# Substitutions in a minibinder against a Clostridioides flavodoxin family protein

Target, a flavodoxin family protein from Clostridioides (possibly a single domain of it): MFIIKKNIVAITGSNNANSKTKKVTDKILDEFIKLNSGYEYKNILVGDFNIKYCIGCQKCFKNGFCEMDNFDNFTSIREDMKNADIIIFTSPVYVDNVSGIMKTFLDRLSYQCHILSFSGKLGFTLAVGDQGGTEKVNEHLDSMLKHLGVKVLSSYSFLNINDSIYEKTSLIAKDILKKTQENYGYSNYYLERLFKAYKVEYISEAYKNKISKHNEIKFWNQNWIKKTDSFQEFAIKKRSIDHDFTEK

Starting minibinder, 72 residues: MSLKERLEVLADVMDESGGFDEGLKRLFFDAIIASFAKAYGPDDPRTQELREIRKKAYKQMVRDIRAAAARL

Backbone model:
Amino acid sequence: MFIIKKNIVAITGSNNANSKTKKVTDKILDEFIKLNSGYEYKNILVGDFNIKYCIGCQKCFKNGFCEMDNFDNFTSIREDMKNADIIIFTSPVYVDNVSGIMKTFLDRLSYQCHILSFSGKLGFTLAVGDQGGTEKVNEHLDSMLKHLGVKVLSSYSFLNINDSIYEKTSLIAKDILKKTQENYGYSNYYLERLFKAYKVEYISEAYKNKISKHNEIKFWNQNWIKKTDSFQEFAIKKRSIDHDFTEK
Amino acid sequence: MSLKERLEVLADVMDESGGFDEGLKRLFFDAIIASFAKAYGPDDPRTQELREIRKKAYKQMVRDIRAAAARL
Repeated sequence: MFIIKKNIVAITGSNNANSKTKKVTDKILDEFIKLNSGYEYKNILVGDFNIKYCIGCQKCFKNGFCEMDNFDNFTSIREDMKNADIIIFTSPVYVDNVSGIMKTFLDRLSYQCHILSFSGKLGFTLAVGDQGGTEKVNEHLDSMLKHLGVKVLSSYSFLNINDSIYEKTSLIAKDILKKTQENYGYSNYYLERLFKAYKVEYISEAYKNKISKHNEIKFWNQNWIKKTDSFQEFAIKKRSIDHDFTEK
Repeated sequence: MSLKERLEVLADVMDESGGFDEGLKRLFFDAIIASFAKAYGPDDPRTQELREIRKKAYKQMVRDIRAAAARL
């Protein structure tokens, strides 16, 4: 009997392998997999991938891909996220916000939000700050994940002035375990409302003549989506469909 | 889903998101305005109100969408 491990993908908004955010994230996840050997993890430093800036052209909304994918390594990060069971967004606090490299990465995902591309996944956020500012960072990361269709179970702060990397990371790892074990399904109140809004508006008769011409309108007008009445059902079907397509 | 419910859901999602990009905002408003025009007529005050709401600043949009829904 083969044991298939579940995958955690952490996206760390740093370009430095020695970053405190990377070290804190790795320590949390090392502790987590000791508590649950059914998982493995990959911690992606965004800075290693030469991510080109979004230029705001909006072509990806219509075409279903970003042309910058031809000039950087963003596609490999997106594929890792697609194959993940848990996605974790992590960032240091830079000038009261996420790091610039994290923001660069997040901007490149905007069209994925319009089609809830990562539905059927669980999520967490982590902000690492000196004395504060982690709440706003976590709010931004949480907002991004849930608009990608991810069910965010918790958000965490690590404050360098107050937190021990040994004690705080162990507490966070145990909480991730608890939240994951207690979790049922892939939906919540906000995701149900978000799915309902997107489905109703994209399937509108107003867009009947644009279905073949616009990737997002085409996506939402697929029969399997039209026949889906909840985000929970959508997330389950999305996981099944993604598995079939990734088998090639 | 009723038109009232669509407005309520739209306002809640817009409020929670902190801001739709211009592409989503246009798509959603075009869709719901078309639905109001079909239900009430293109010149009905309720349909015209939605056209005016789409011109407003984001926070005012959310407030005015909720007010419009409450009147349905």

The site was largely helical. One stretch of the target presented Tyr190, Arg193, Leu194, Ala197, Tyr198, Val200, Glu201, Tyr202 and Tyr207, with His114 and His147 nearby. The binder met this mix of aromatic, aliphatic and charged side chains with its first two helices and the loop between them.

All structures and binding outcomes here are in silico predictions, not measurements. Each variant was compared with the parent sequence, meaning the best design up to that point.

## Variant 1: R6N

Binder Arg6, in helix 1, lay against target Val200 and formed a salt bridge with Glu201. Replacing it with asparagine was predicted to weaken binding, and the variant could not be placed reliably on the target. A short, neutral amide probably could neither span Val200 nor pair with the acid. Arg6 stayed.

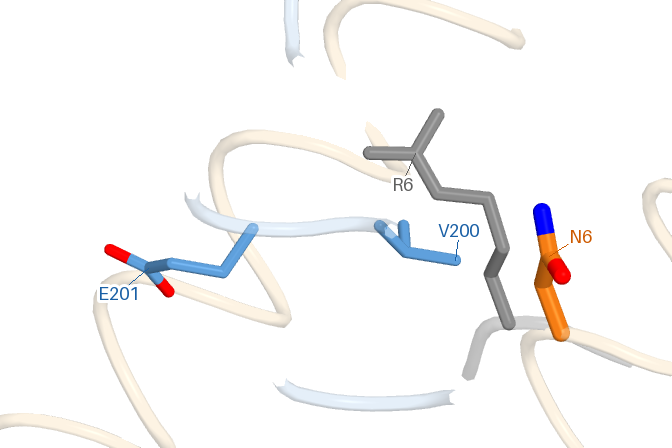
R6N beside target Val200 and Glu201, with the old side chain in gray, the new one in orange and target residues in blue. Each close-up shows one of several predicted models, with close polar atoms joined by dashes; the text goes by what most predictions agree on, which may be fewer bonds.

## Variant 2: V13Y

Binder Val13, also in helix 1, rested on target Arg193 and Leu194. With tyrosine there, predicted binding was essentially unchanged. The ring kept Leu194 and reached Ala197 and Tyr198 in place of Arg193, while binder Glu16 switched its salt bridge from target Lys146 to Arg193. Gains and losses may have cancelled, and the parent sequence was retained.

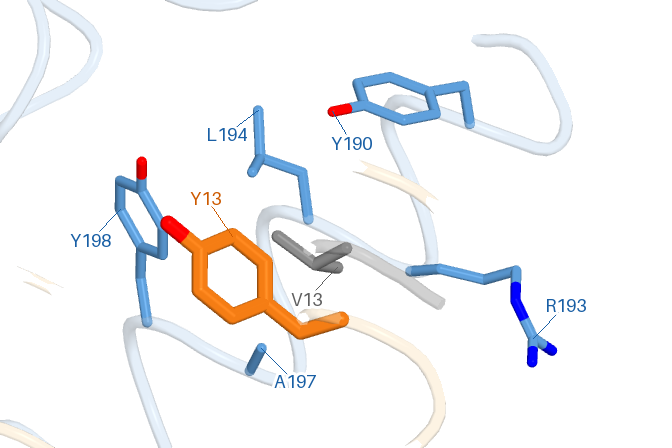
V13Y with target Tyr190, Arg193, Leu194, Ala197 and Tyr198.

## Variant 3: L27D and F28Y

In helix 2, binder Leu27 contacted target Tyr202 and Tyr207, with a backbone hydrogen bond to the latter. Its neighbour Phe28 sat against target Tyr198, Glu201 and Tyr202. Together, the substitutions were predicted to strengthen binding, and the variant became the parent sequence.

Asp27 still touched Tyr207 and formed salt bridges with target Lys210 and Lys213. Tyr28 added Ala197 and Tyr207 to the old ring's partners, and binder Phe20 settled against target Cys113, Ser143 and Met144. An acid near lysines is plausible chemistry, but this variant alone could not assign the credit.

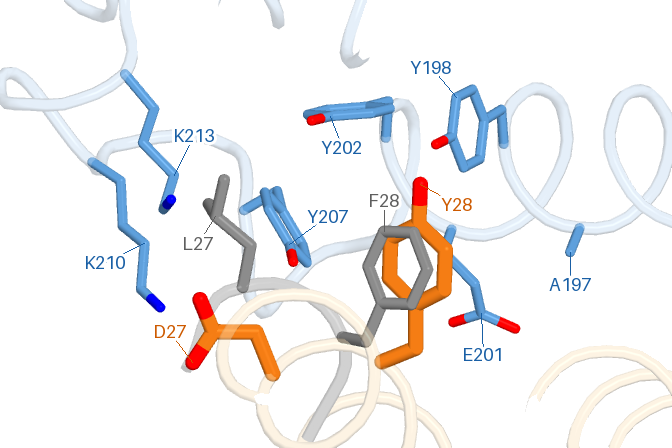
L27D and F28Y with target Ala197, Tyr198, Glu201, Tyr202, Tyr207, Lys210 and Lys213.

## Variant 4: S17Y

Binder Ser17, in helix 1, only grazed target Ser143, His147 and Tyr190. Tyrosine in its place was predicted to weaken binding sharply and was dropped. No dependable binding arrangement emerged, possibly because the space that held a serine could not take a ring.

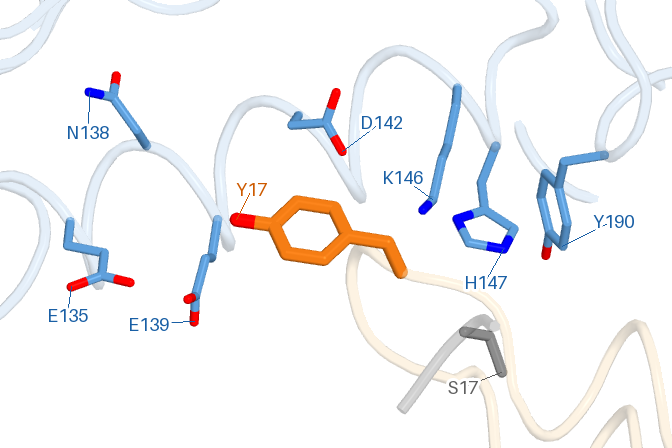
S17Y laid onto the parent's pose, with target residues including Asp142, Lys146, His147 and Tyr190.

## Variant 5: D21S

Asp21, in the binder's connecting loop, was hydrogen-bonded to target His114. The change to serine brought a large predicted loss of binding, and the binder's position became uncertain. Serine can hydrogen-bond too, but probably lacked the reach or charge that suited this histidine. Asp21 was kept.

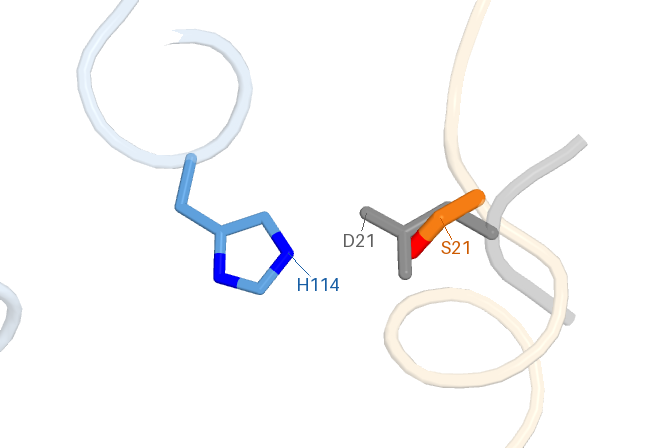
D21S laid onto the parent's pose, beside target His114.

## Variant 6: Y28R

Binder Tyr28 lay among target Ala197, Tyr198, Glu201, Tyr202 and Tyr207. Arginine here was predicted to weaken binding severely and was not kept. The modelled complex was too uncertain to read contacts from. Despite the nearby Glu201, a flexible cation was probably a poor replacement for a flat ring among tyrosines.

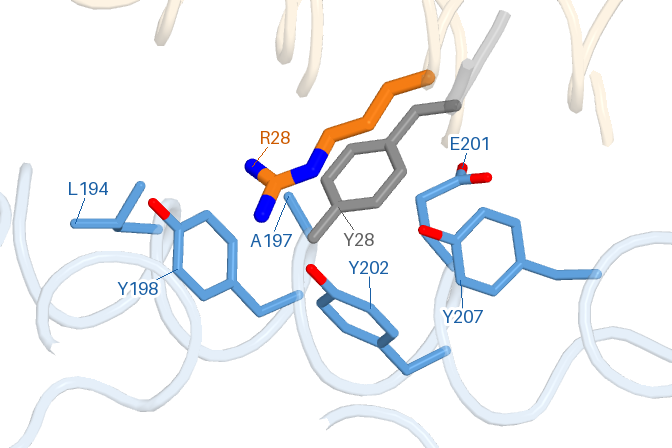
Y28R with target Leu194, Ala197, Tyr198, Glu201, Tyr202 and Tyr207.

## Variant 7: R6M

Methionine replaced binder Arg6, the partner of target Val200 and Glu201. Predicted binding fell steeply, so the parent sequence stood. Met6 preserved the Val200 contact but could not form the salt bridge. Binder Asp27 also lost target Lys213 and came close to the like-charged Glu201, while Tyr28 left target Tyr198 and Tyr202. As with asparagine, the missing positive charge was the likely cause.

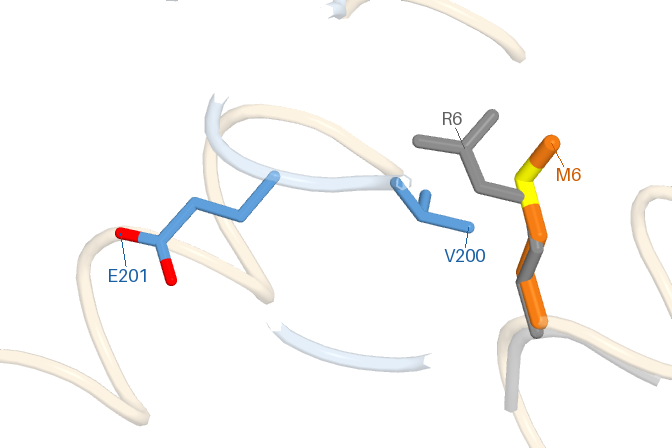
R6M beside target Val200 and Glu201.

## Variant 8: V13M

Binder Val13, against target Arg193 and Leu194, was changed to methionine. This was predicted to weaken binding greatly, gave no trustworthy complex and was discarded. Size alone could not explain it, since the larger tyrosine had been tolerated. A flexible chain may have fitted less well than either a branched one or a rigid ring.

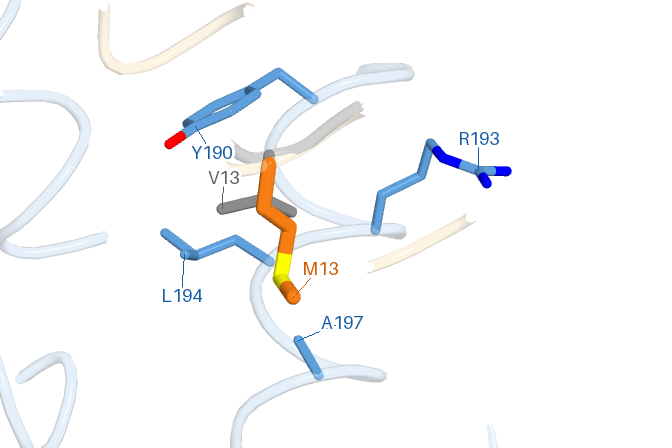
V13M laid onto the parent's pose, with target Tyr190, Arg193, Leu194 and Ala197.

## Variant 9: Y28F

This substitution removed the hydroxyl from binder Tyr28, which touched target Ala197, Tyr198, Glu201, Tyr202 and Tyr207. It was predicted to strengthen binding and was carried forward.

The restored Phe28 contacted only Tyr198, Glu201 and Tyr202, and binder Ile32 now met Glu201. The hydroxyl may have been costly to bury without a hydrogen-bond partner. The new parent sequence differed from the start only by L27D, which identified that substitution as the helpful part of variant 3. Asp27's salt bridge to target Lys213 was gone, however, so that pairing did not explain the benefit.

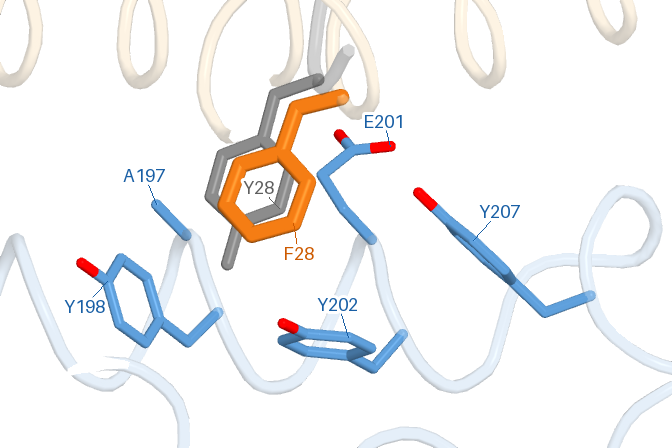
Y28F with target Ala197, Tyr198, Glu201, Tyr202 and Tyr207.

## Variant 10: S17M

In this parent sequence, binder Ser17 formed hydrogen bonds with target His147 and Tyr190. Methionine was predicted to weaken binding substantially and was rejected. Met17 leaned on His147 without either hydrogen bond, and the binder shifted on the target. Together with S17Y, this suggested a place for a small polar side chain.

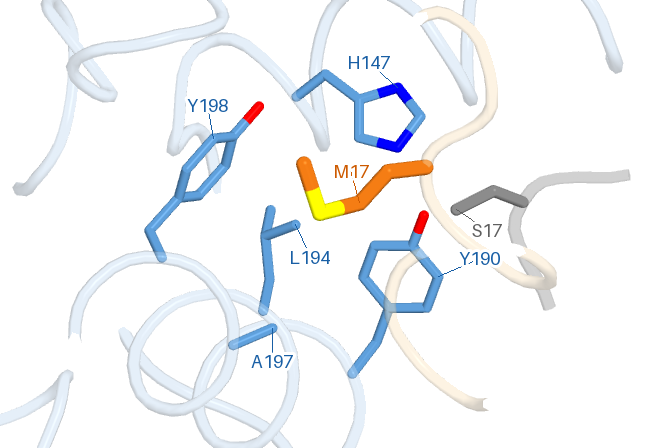
S17M with target His147, Tyr190, Leu194, Ala197 and Tyr198.

## Variant 11: R6F and A31G

Binder Arg6 engaged target Val200 and Glu201, while Ala31, in helix 2, lightly brushed target Glu201, Ser204, Ala206 and Tyr207. The double substitution produced a large drop in predicted binding and was set aside.

Phe6 retained Val200 without the salt bridge, Gly31 made only faint contact, and binder Ile32 lost Glu201. The result fitted the earlier losses of Arg6, but glycine may also have loosened helix 2, and the two effects were not separated.

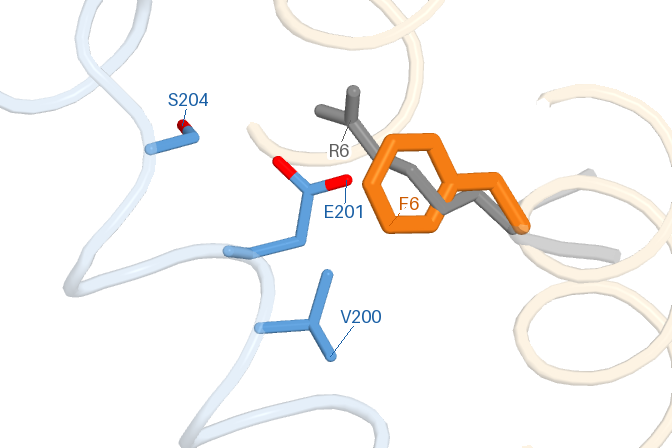
R6F with target Val200, Glu201 and Ser204.

## Variant 12: D21E and D27R

Binder Asp21 held its hydrogen bond to target His114, and Asp27 by now only skimmed target Tyr207. Lengthening the first and reversing the charge of the second was predicted to weaken binding markedly. Neither substitution was kept.

Glu21 still bonded to His114, Arg27 lay at the fringe of His114 and Tyr207, and binder Phe20 lost target Cys113. These small changes did not explain the loss. The longer acid may have strained the loop, or arginine may have been unfavorable near target Lys210 and Lys213.

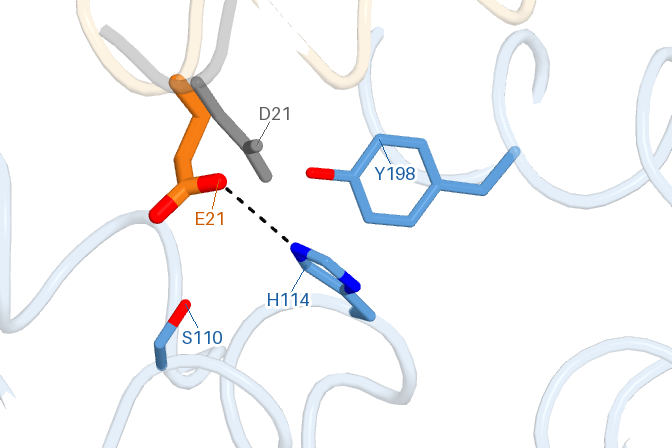
D21E with target Ser110, His114 and Tyr198.

## Variant 13: I32L

Binder Ile32, in helix 2, rested against target Glu201. Its isomer leucine was predicted to strengthen binding, giving a new parent sequence. Leu32 kept the same partner, while binder Lys25 gained a hydrogen bond to target His147 and Phe20 lost target Cys113. Leucine favors helices more than isoleucine does, so it may have helped indirectly by seating helix 2 better.

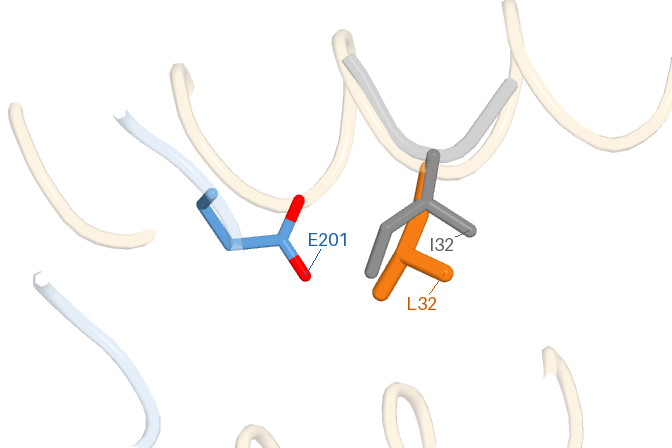
I32L beside target Glu201.

## Variant 14: D12E and F28Q

Binder Asp12, in helix 1, lay against target Arg193 and formed a salt bridge with it. Phe28 contacted target Tyr198, Glu201 and Tyr202. With both replaced, computed binding was far weaker, and the parent sequence was retained.

Glu12 touched Arg193 without the salt bridge and hydrogen-bonded to target Tyr189. Gln28 lost Tyr202, and binder Ser17 lost its hydrogen bonds. Removing the ring may have hurt, as with Y28R, but either substitution could have been responsible.

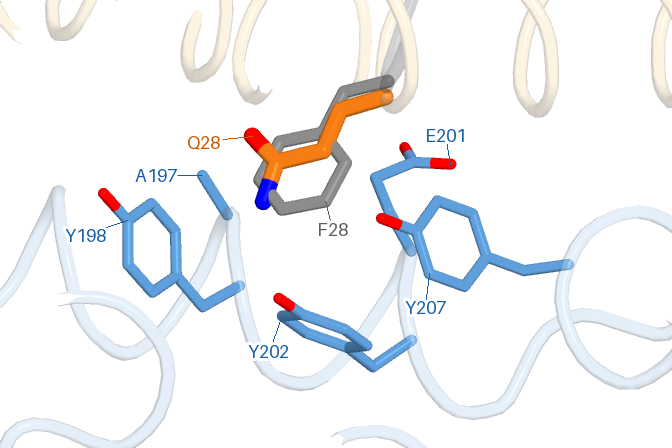
F28Q with target Ala197, Tyr198, Glu201, Tyr202 and Tyr207.

## Variant 15: V13A and F20L

Binder Val13 sat on target Arg193 and Leu194, and loop residue Phe20 lay against target Ser143, Met144 and His147. Shrinking both was predicted to weaken binding heavily, and the pair was dropped. Ala13 had no consistent partner, while Leu20 left its patch and only grazed target Gln58 and Phe61. Lost hydrophobic packing was the likely cause, though each substitution's share was unknown.

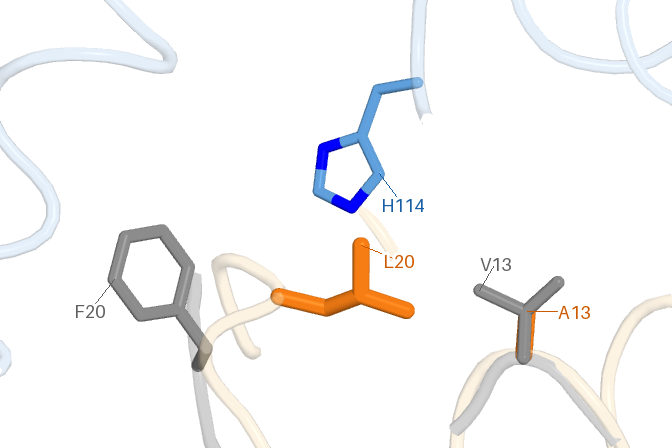
V13A and F20L, with the parent laid onto the variant's pose and target His114 drawn.

## Variant 16: S35D

Binder Ser35, in helix 2, had no lasting contact with the target. Aspartate left predicted binding about where it was and was not adopted. Asp35 made only glancing contact with target Ser204, Glu205 and Ala206, so it was probably too peripheral for its charge to matter much.

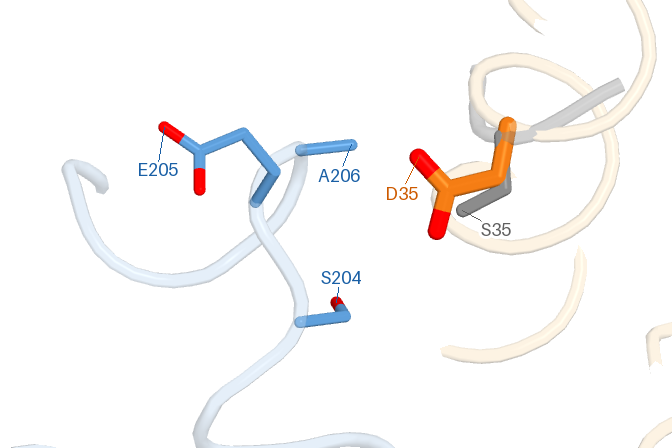
S35D with target Ser204, Glu205 and Ala206.

## Variant 17: L10I and V13A

Binder Leu10, in helix 1, made no regular target contact, whereas Val13 lay on target Arg193 and Leu194. The combination was predicted to weaken binding greatly, gave no reliable placement and was discarded. V13A was shared with variant 15, which cast suspicion on it, but it was never tested alone. Ile10 might also have disturbed the binder's own packing.

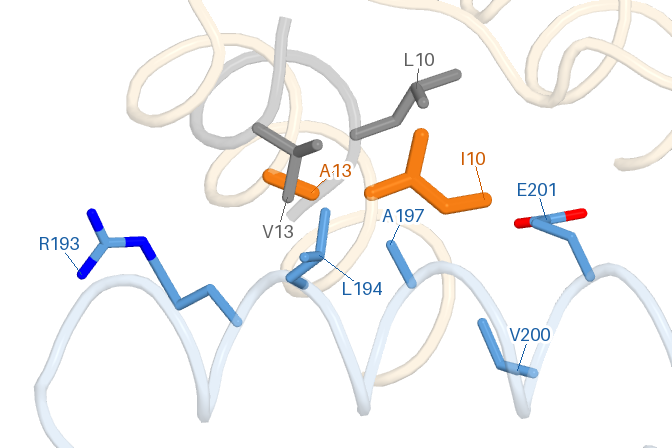
L10I and V13A laid onto the parent's pose, with target Arg193, Leu194, Ala197, Val200 and Glu201.

## The final design

The best design overall was variant 13, carrying L27D and I32L: MSLKERLEVLADVMDESGGFDEGLKRDFFDALIASFAKAYGPDDPRTQELREIRKKAYKQMVRDIRAAAARL

It was predicted to bind far more strongly than the start, and its interface was modelled with confidence.

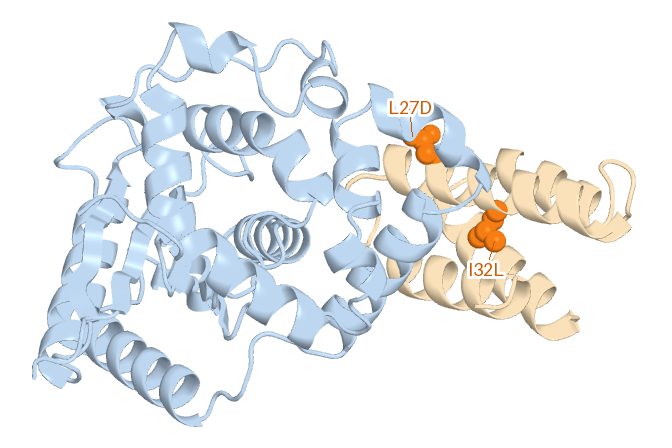
The final complex, with the target in pale blue, the binder in pale orange and the side chains that differ from the start as orange spheres.

## What this target wants from a binder

On binder helix 1, the predictions favored arginine at position 6, covering target Val200 and pairing with Glu201, and a small polar serine at 17 for His147 and Tyr190. Position 13, over target Leu194, accepted valine or tyrosine. Asp12 against target Arg193 and Phe20 against Ser143, Met144 and His147 also belonged to the interface, but were only changed alongside other residues. In the loop, aspartate at 21 was favored for target His114.

On helix 2, the predictions favored phenylalanine over tyrosine at 28, against target Tyr198, Glu201 and Tyr202, and leucine over isoleucine at 32. Aspartate was preferred to leucine at 27, although it made no firm target contact in the final model. Position 35 accepted serine or aspartate.

The predictions argued against neutral residues at 6, methionine at 13, bulk at 17, serine at 21 and arginine at 28. Alanine at 13, glutamine at 28 and arginine at 27 were also suspect, though only on the evidence of paired substitutions.